The target was a Spo0E-like sporulation regulatory protein from Caloranaerobacter azorensis, possibly a single domain of it. Its binding site was largely helical, with both charged and nonpolar side chains, and the binder was a nanobody.

Target sequence: MDLLQSIRQAEIQLEVAESIFNHAEDPELIDIAIIDMLSAEKKLNRLRKLAKKEGVKSGNYITSFR

Starting nanobody: QVQLQESGGGLVQAGGSLRLSCAVSGITVSSAIMYWYRQAPGKQRELVAIIGTIGRTGYADSAKGRFTISRDNTKNTVYLQMDNLKPEDTAVYYCNALHSHYSYWGQGTQVTVSS

Predicted starting complex, target first:
Amino acid sequence: MDLLQSIRQAEIQLEVAESIFNHAEDPELIDIAIIDMLSAEKKLNRLRKLAKKEGVKSGNYITSFR
Amino acid sequence: QVQLQESGGGLVQAGGSLRLSCAVSGITVSSAIMYWYRQAPGKQRELVAIIGTIGRTGYADSAKGRFTISRDNTKNTVYLQMDNLKPEDTAVYYCNALHSHYSYWGQGTQVTVSS
């Protein structure tokens, strides 16, 4: 799997989860959204660390949060 | 210009409490998703608490029941009330705002919990 592609997928997960967190009415969906936000953040931290380690350069693959 | 400024960190004994503040300028806190993160030495930064634009809150498992995120819209300030503190809570705590698809970070405030 492409590392930059994995970073983009985690960013999308975070964006979707934040939208659900802010707009959903169902408490179960809100709880799932919080889990998804926490999971996406952990995944991004690991993927960004790997990208730096392998010298992968992308100027804007983290556009929503950093 | 958007600025976030954390305060309220310090040294506290286990079982104690602290209240962190994040004073925000340049944006309205109720128009942003506001976060508290923390990072201990040698560890990855982790999300601790979230407050959404409508005031809905969420917490990491490590914070549930002990930490409370809140917001004062008249002071444009976000708080993290931390109770029953443990040595494992020792970290630099960061305030973060997501507003209009852009993320803003404070400089961080050190919290040290002694046993």

Residues are numbered sequentially along each chain, not by an antibody scheme. All structures and binding effects were computed rather than measured, and may be mistaken.

At the start, the binder's CDR1 lay against target Glu18, Asn22 and Met37, and CDR2 against target Phe21, Asn22, Ala24, Ile30 and Met37. Framework residues reached target Leu38, Glu41 and Arg66. This design was the first running best, and each mutant was built on and compared with the running best of the time.

## Mutant R56W

In the R56W mutant, predicted recognition of the target was poorer. Binder Arg56, in CDR2, had hydrogen-bonded to the backbone of target Phe21 and Ala24 while packing against Phe21 and Ile30. The mutant could not be placed reliably. Tryptophan probably lacked the reach and multiple donors needed for those bonds, and arginine was retained.

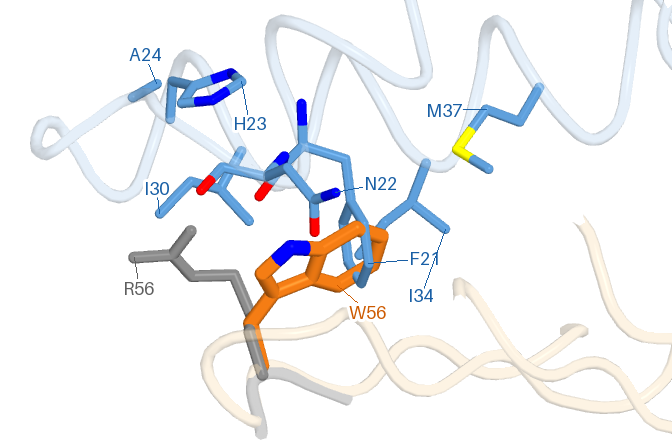
R56W laid onto the earlier pose near target Phe21, Ala24 and Ile30, with the old side chain gray, the new one orange and target residues blue. Throughout, dashed lines are the polar contacts of just the one model drawn; the text goes by what most predictions agree on, which may be fewer bonds.

## Mutant G52I

With G52I applied, modelled binding was reduced. Binder Gly52, in CDR2, had only grazed target Phe21 and Asn22, and the mutant gave no dependable pose. A branched side chain may have crowded this close approach or strained the loop. Glycine stayed.

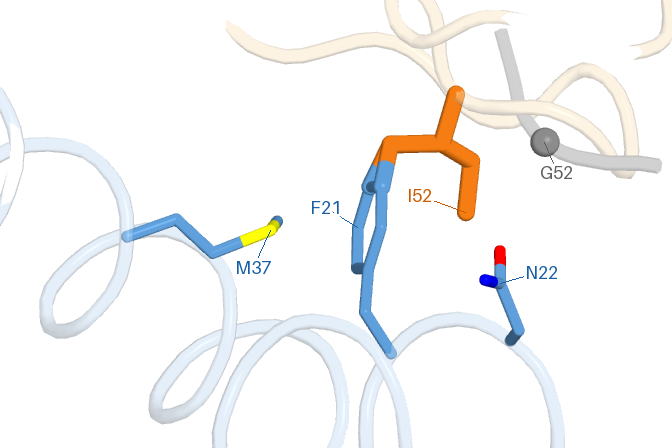
G52I beside target Phe21, Asn22 and Met37.

## Mutant S103P

Given S103P, binding was expected to be essentially unaltered. Binder Ser103, in CDR3, had brushed target Ser64, Phe65 and Arg66; in a shifted pose, proline brushed target Glu41 and Arg48 instead. Binder Tyr37 and Trp105 lost their packing on target Glu41 and Arg66, respectively, at no evident cost. The mutation was not kept.

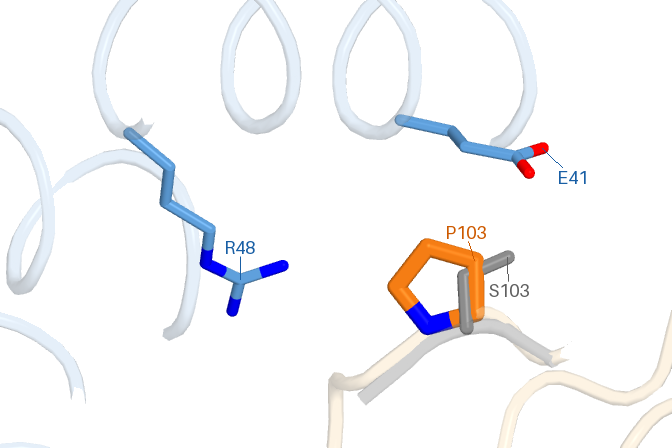
S103P near target Glu41 and Arg48, with the old binder laid onto the new pose.

## Mutant H101K

H101K was predicted to make the nanobody bind no differently. Binder His101, in CDR3, had made only glancing contact with target Thr63 and Ser64, and lysine found no stable partner, although binder Ser103 gained packing on target Arg66. In this pose the position apparently had little to lose. The running best was unchanged.

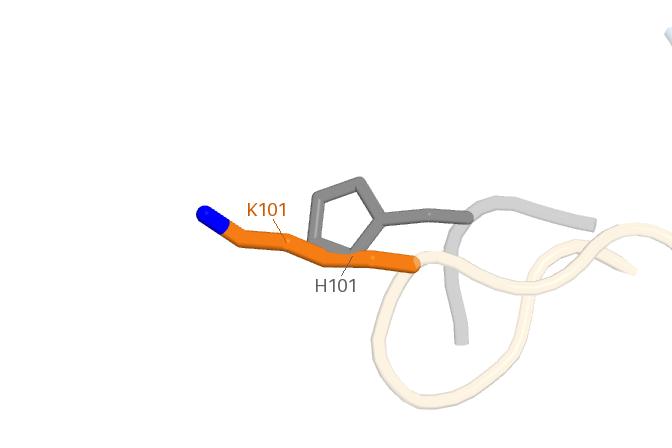
H101K, with no target residue near enough to be drawn.

## Mutant R56P

When the binder took on R56P, its predicted engagement was impaired. Proline could supply none of the hydrogen bonds that binder Arg56 made to the backbone of target Phe21 and Ala24, and no reliable pose emerged. As with tryptophan, the loss of a long, flexible donor was the likely cause. Arg56 remained.

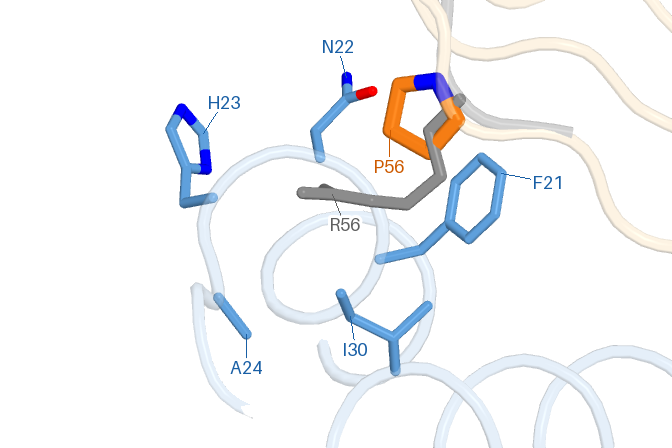
R56P laid onto the earlier pose near target Phe21, Ala24 and Ile30.

## Mutant G58A

In the G58A mutant, computed recognition was better. Binder Gly58, in CDR2, had scarcely reached target Phe21 and Ile34, whereas alanine packed against Phe21, its methyl group plausibly filling a small nonpolar gap. Elsewhere, binder His101 gained packing on target Glu11 and a backbone hydrogen bond to target Arg48, while binder Tyr37 lost its packing on target Glu41. This mutant became the running best.

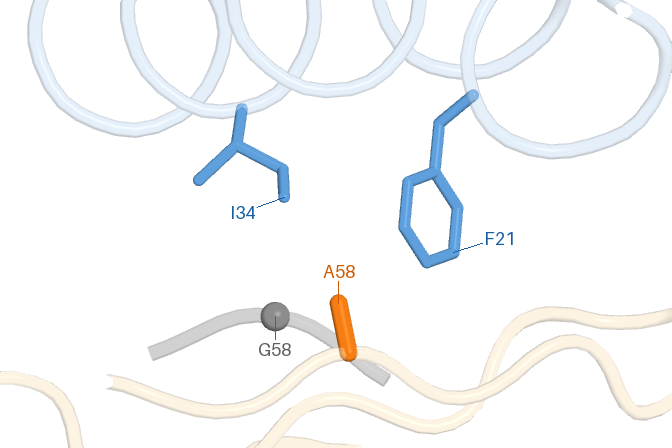
G58A beside target Phe21 and Ile34.

## Mutant H101R on G58A

With H101R applied, predicted binding was sharply reduced. Binder His101 now packed against target Glu11 and Glu15, hydrogen-bonded to Glu15 and made the backbone bond to Arg48. Although arginine complemented the glutamates in charge, the mutant could not be placed with confidence. The compact ring may have mattered once this position was engaged, and histidine was kept.

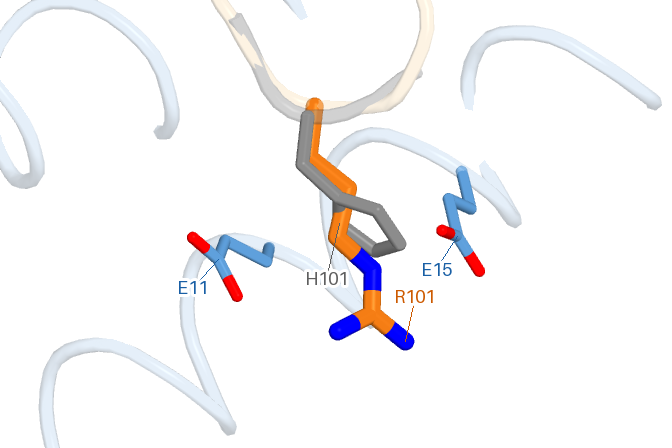
H101R laid onto the earlier pose near target Glu11 and Glu15.

## Mutant I33T

Given I33T, binding was expected to be greatly improved. Binder Ile33, in CDR1, had pressed a nonpolar side chain against target Glu18. Threonine kept the branched shape but hydrogen-bonded to that glutamate, probably a much better match for a carboxylate. The gain came despite the loss of a backbone hydrogen bond between binder Thr53 and target Asn22. G58A+I33T became the running best.

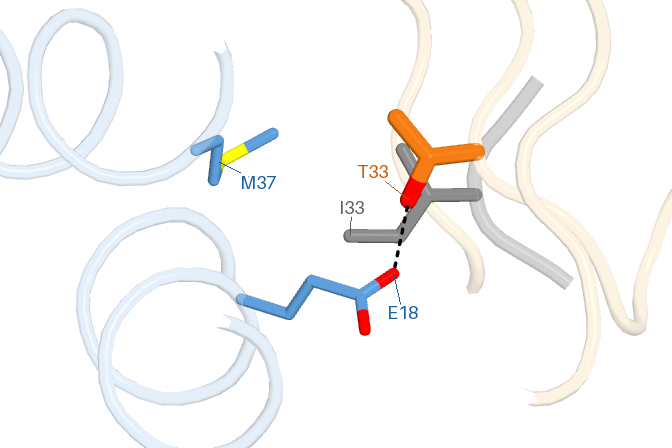
I33T beside target Glu18 and Met37.

## Mutant H101R on G58A+I33T

In this background, H101R made the nanobody bind far worse in the model. Arginine turned the hydrogen bond with target Glu15 into a salt bridge and kept the contacts with target Glu11 and Arg48, but lost histidine's packing on target Leu14. Binder Thr53 regained its backbone bond to target Asn22. The contacts did not fully explain so large a drop, though shape seemed to outweigh charge. His101 stayed.

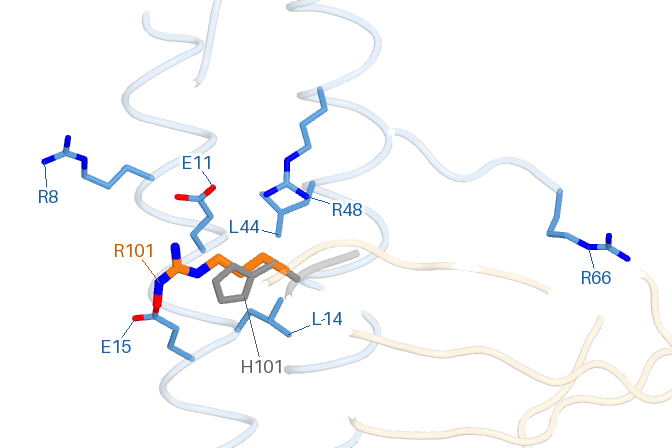
H101R among target Glu11, Leu14, Glu15 and Arg48.

## Mutant Y102H

When the binder took on Y102H, its predicted engagement was preserved. In CDR3, histidine packed against target Arg48 as tyrosine had, and binder Thr53 recovered its backbone bond to target Asn22. A smaller ring appeared sufficient but offered no advantage, so the running best stood.

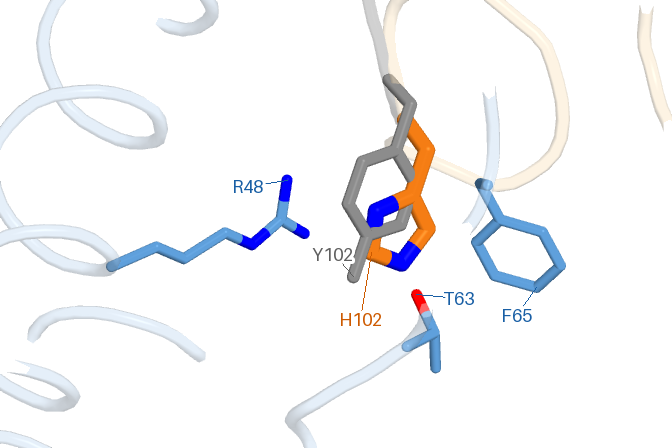
Y102H near target Arg48, Thr63 and Phe65.

## Mutant S103R

In the S103R mutant, modelled recognition was much poorer. Binder Ser103 by now packed against and hydrogen-bonded to target Glu41; arginine instead formed a salt bridge with target Glu18, and the pose moved. Binder Thr33 gained a hydrogen bond to target Asn22, and binder Tyr37 engaged target Glu41. However, binder Ile50, Ile54 and Leu98 lost their packing on target Ile34, Asn22 and Leu14, respectively. The long side chain probably disrupted an established fit, and serine was retained.

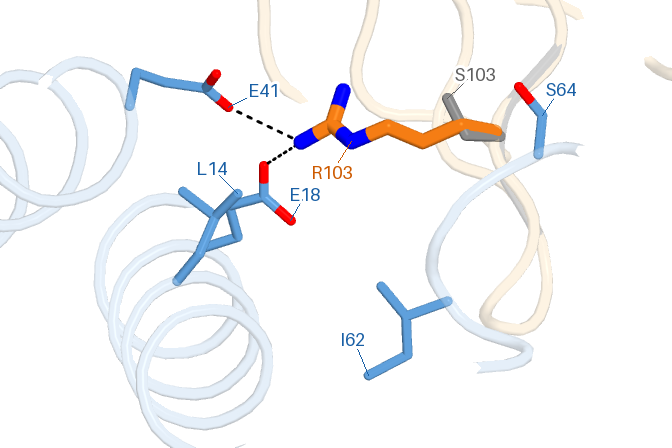
S103R near target Leu14, Glu18 and Glu41, with the old binder laid onto the new pose.

## Mutant Y102F

With Y102F applied, predicted binding was maintained. Phenylalanine reproduced the packing of binder Tyr102 on target Arg48, suggesting that the hydroxyl contributed little. The mutation was not carried forward.

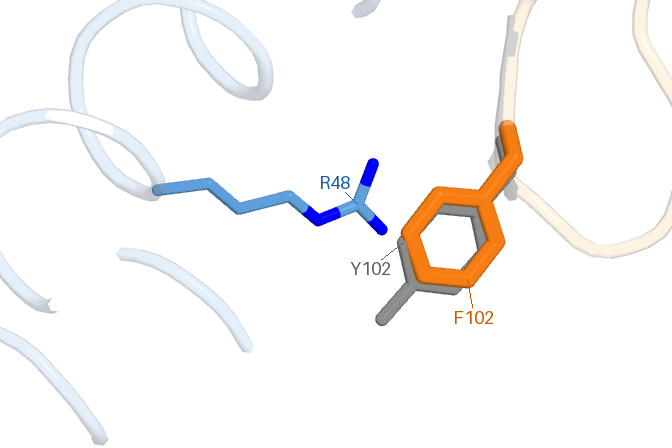
Y102F beside target Arg48.

## Mutant H101K on G58A+I33T

Given H101K in this background, binding was expected to be greatly diminished. Lysine kept only the packing on target Glu15, losing histidine's packing on target Glu11 and Leu14 and the hydrogen bonds to Glu15 and Arg48. New contacts from binder Leu47, Thr53 and Ala58 to target Leu38, Asn22 and Ile34, respectively, did not compensate. A mutation that had been neutral earlier was now costly, probably because histidine had since acquired partners. His101 was kept.

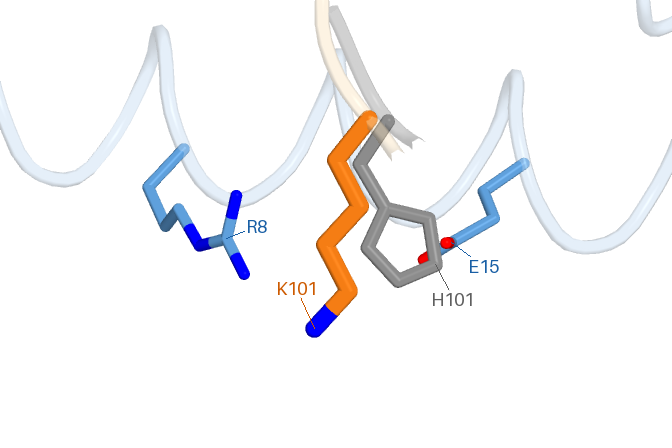
H101K near target Arg8 and Glu15, with the old binder laid onto the new pose.

## Mutant T53D

T53D was predicted to make the nanobody bind far worse. Binder Thr53, in CDR2, had hydrogen-bonded to target Asn22; aspartate packed against it and made a backbone bond instead. The pose shifted, adding packing on target Glu18, Met37 and Leu38, but binder Ile50 left target Ile34 and binder His101 lost its contacts with target Glu11 and Arg48. Exchanging a neutral hydroxyl for a carboxylate may thus have unsettled the wider interface. Threonine remained.

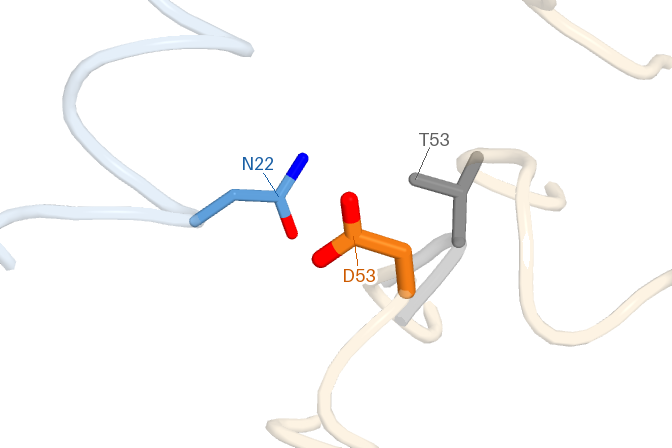
T53D beside target Asn22.

## Mutant I54K

When the binder took on I54K, its computed engagement was about the same. In CDR2, lysine packed against target Asn22 as isoleucine had. Its aliphatic stem presumably served as well, with the charge adding nothing. The running best was unchanged.

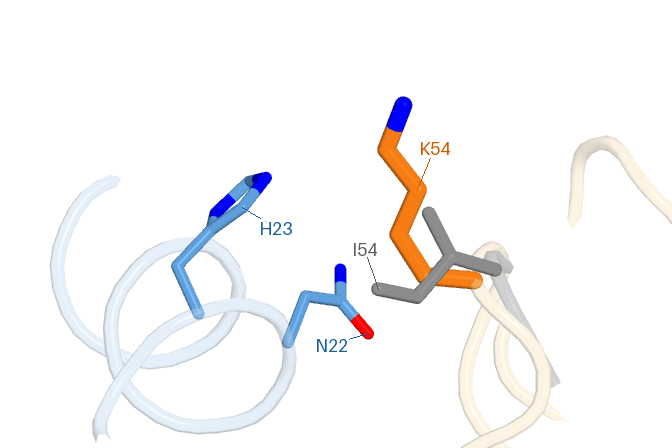
I54K beside target Asn22 and His23.

## Mutant T33E

In the T33E mutant, predicted recognition was far poorer. Binder Thr33 had hydrogen-bonded to target Glu18, whereas glutamate packed against it with like charges close together. Binder Glu33 and Thr53 gained hydrogen bonds to target Asn22, but binder Tyr35 lost its packing on target Met37. Repulsion and the missing donor were the likely causes, consistent with threonine's advantage over isoleucine. Thr33 stayed.

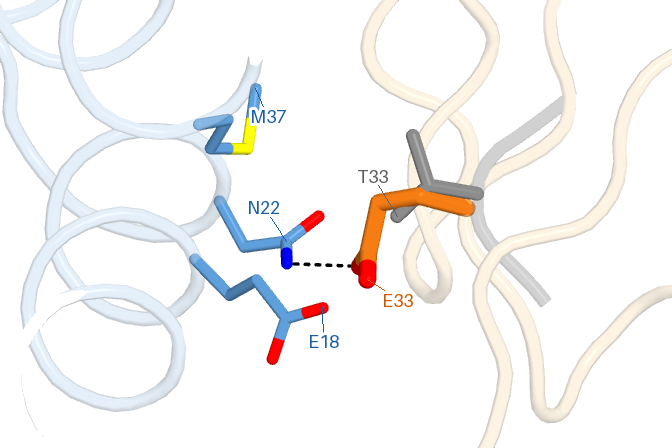
T33E among target Glu18, Asn22 and Met37.

## Mutant N96Y

With N96Y applied, modelled binding was strongly reduced. Binder Asn96, at the base of CDR3, had only skimmed target Glu41, and tyrosine skimmed target Leu14 in an altered pose. Packing was gained on target Met37, Leu38 and Glu41, but, as with T53D, binder Ile50 lost target Ile34 and binder His101 lost target Glu11 and Arg48. The bulky ring may have displaced the binder, and asparagine was retained.

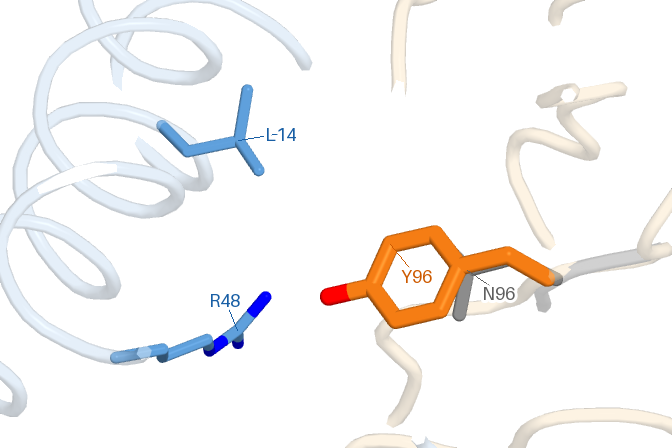
N96Y near target Leu14 and Arg48, with the old binder laid onto the new pose.

## Mutant Y35R

Given Y35R, binding was expected to be improved. Binder Tyr35, in CDR1, had packed against target Met37 and Leu38; arginine instead formed a salt bridge with target Glu41. Binder Ile50 moved from target Ile34 to Met37, binder Leu98 also gained packing on Met37, and binder Thr53 regained its backbone bond to target Asn22. The benefit plausibly came from pairing the charge while neighbors kept the methionine covered. G58A+I33T+Y35R became the running best.

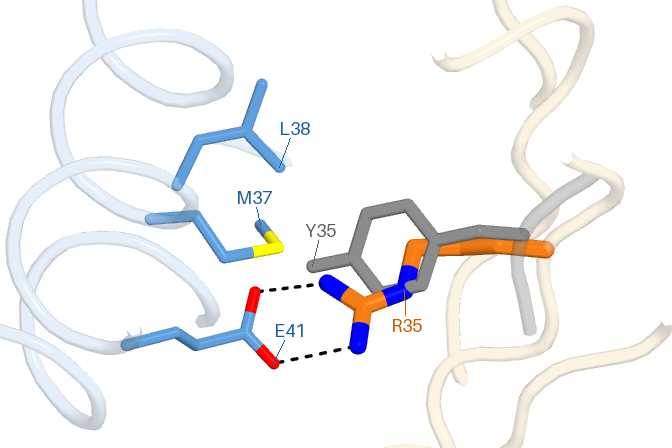
Y35R among target Met37, Leu38 and Glu41.

## Mutant Y102R

Y102R left the nanobody's predicted binding about the same. Arginine packed against target Arg48 as tyrosine had, despite bringing like charges together. Taken with histidine and phenylalanine, this suggested that a flat side-chain group of varied chemistry sufficed here. Tyrosine was kept.

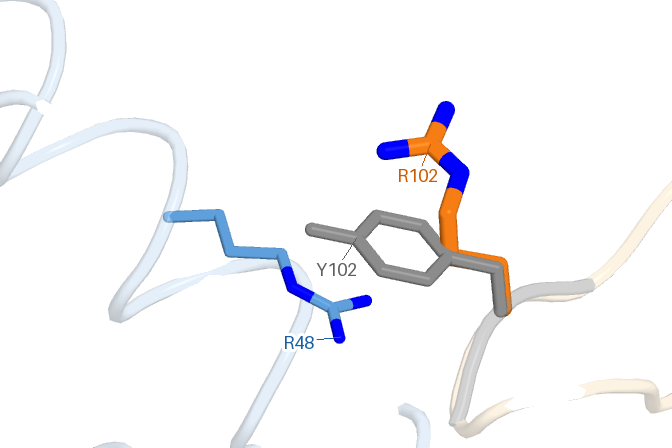
Y102R beside target Arg48.

## What the predictions favored

The best design overall was G58A+I33T+Y35R, which was predicted to bind far better than the starting nanobody and had a confidently modelled interface.

Final nanobody: QVQLQESGGGLVQAGGSLRLSCAVSGITVSSATMRWYRQAPGKQRELVAIIGTIGRTAYADSAKGRFTISRDNTKNTVYLQMDNLKPEDTAVYYCNALHSHYSYWGQGTQVTVSS

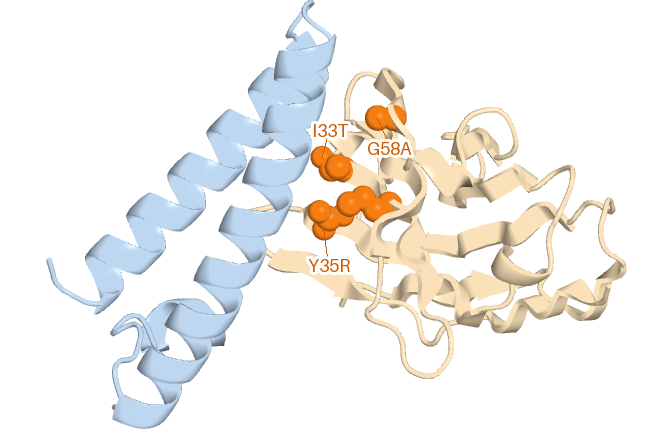
The whole final complex, with the target pale blue, the binder pale orange and side chains that differ from the start as orange spheres.

The predictions favored a specific partner for each of three target glutamates: a small hydroxyl at binder position 33 for Glu18, arginine at 35 for Glu41, and histidine at 101 for Glu15. Around target Phe21 and Asn22, they favored glycine at binder position 52, threonine at 53, a methyl group at 58, and Arg56 to hydrogen-bond with the target backbone. Binder Ile50 and Leu98, neither of which was mutated, supplied nonpolar packing on target Met37. Binder positions 54 and 102 tolerated every replacement tried.

The predictions disfavored acidic residues at binder positions 33 and 53, large side chains at 52 and 96, and tryptophan or proline at 56. Positive charge near the target's glutamates was not enough by itself: arginine at binder position 101 or 103 formed a salt bridge yet greatly lowered predicted binding, and lysine at 101 was similarly costly once histidine was engaged. A new charge pair was favored only where the surrounding fit appeared to survive.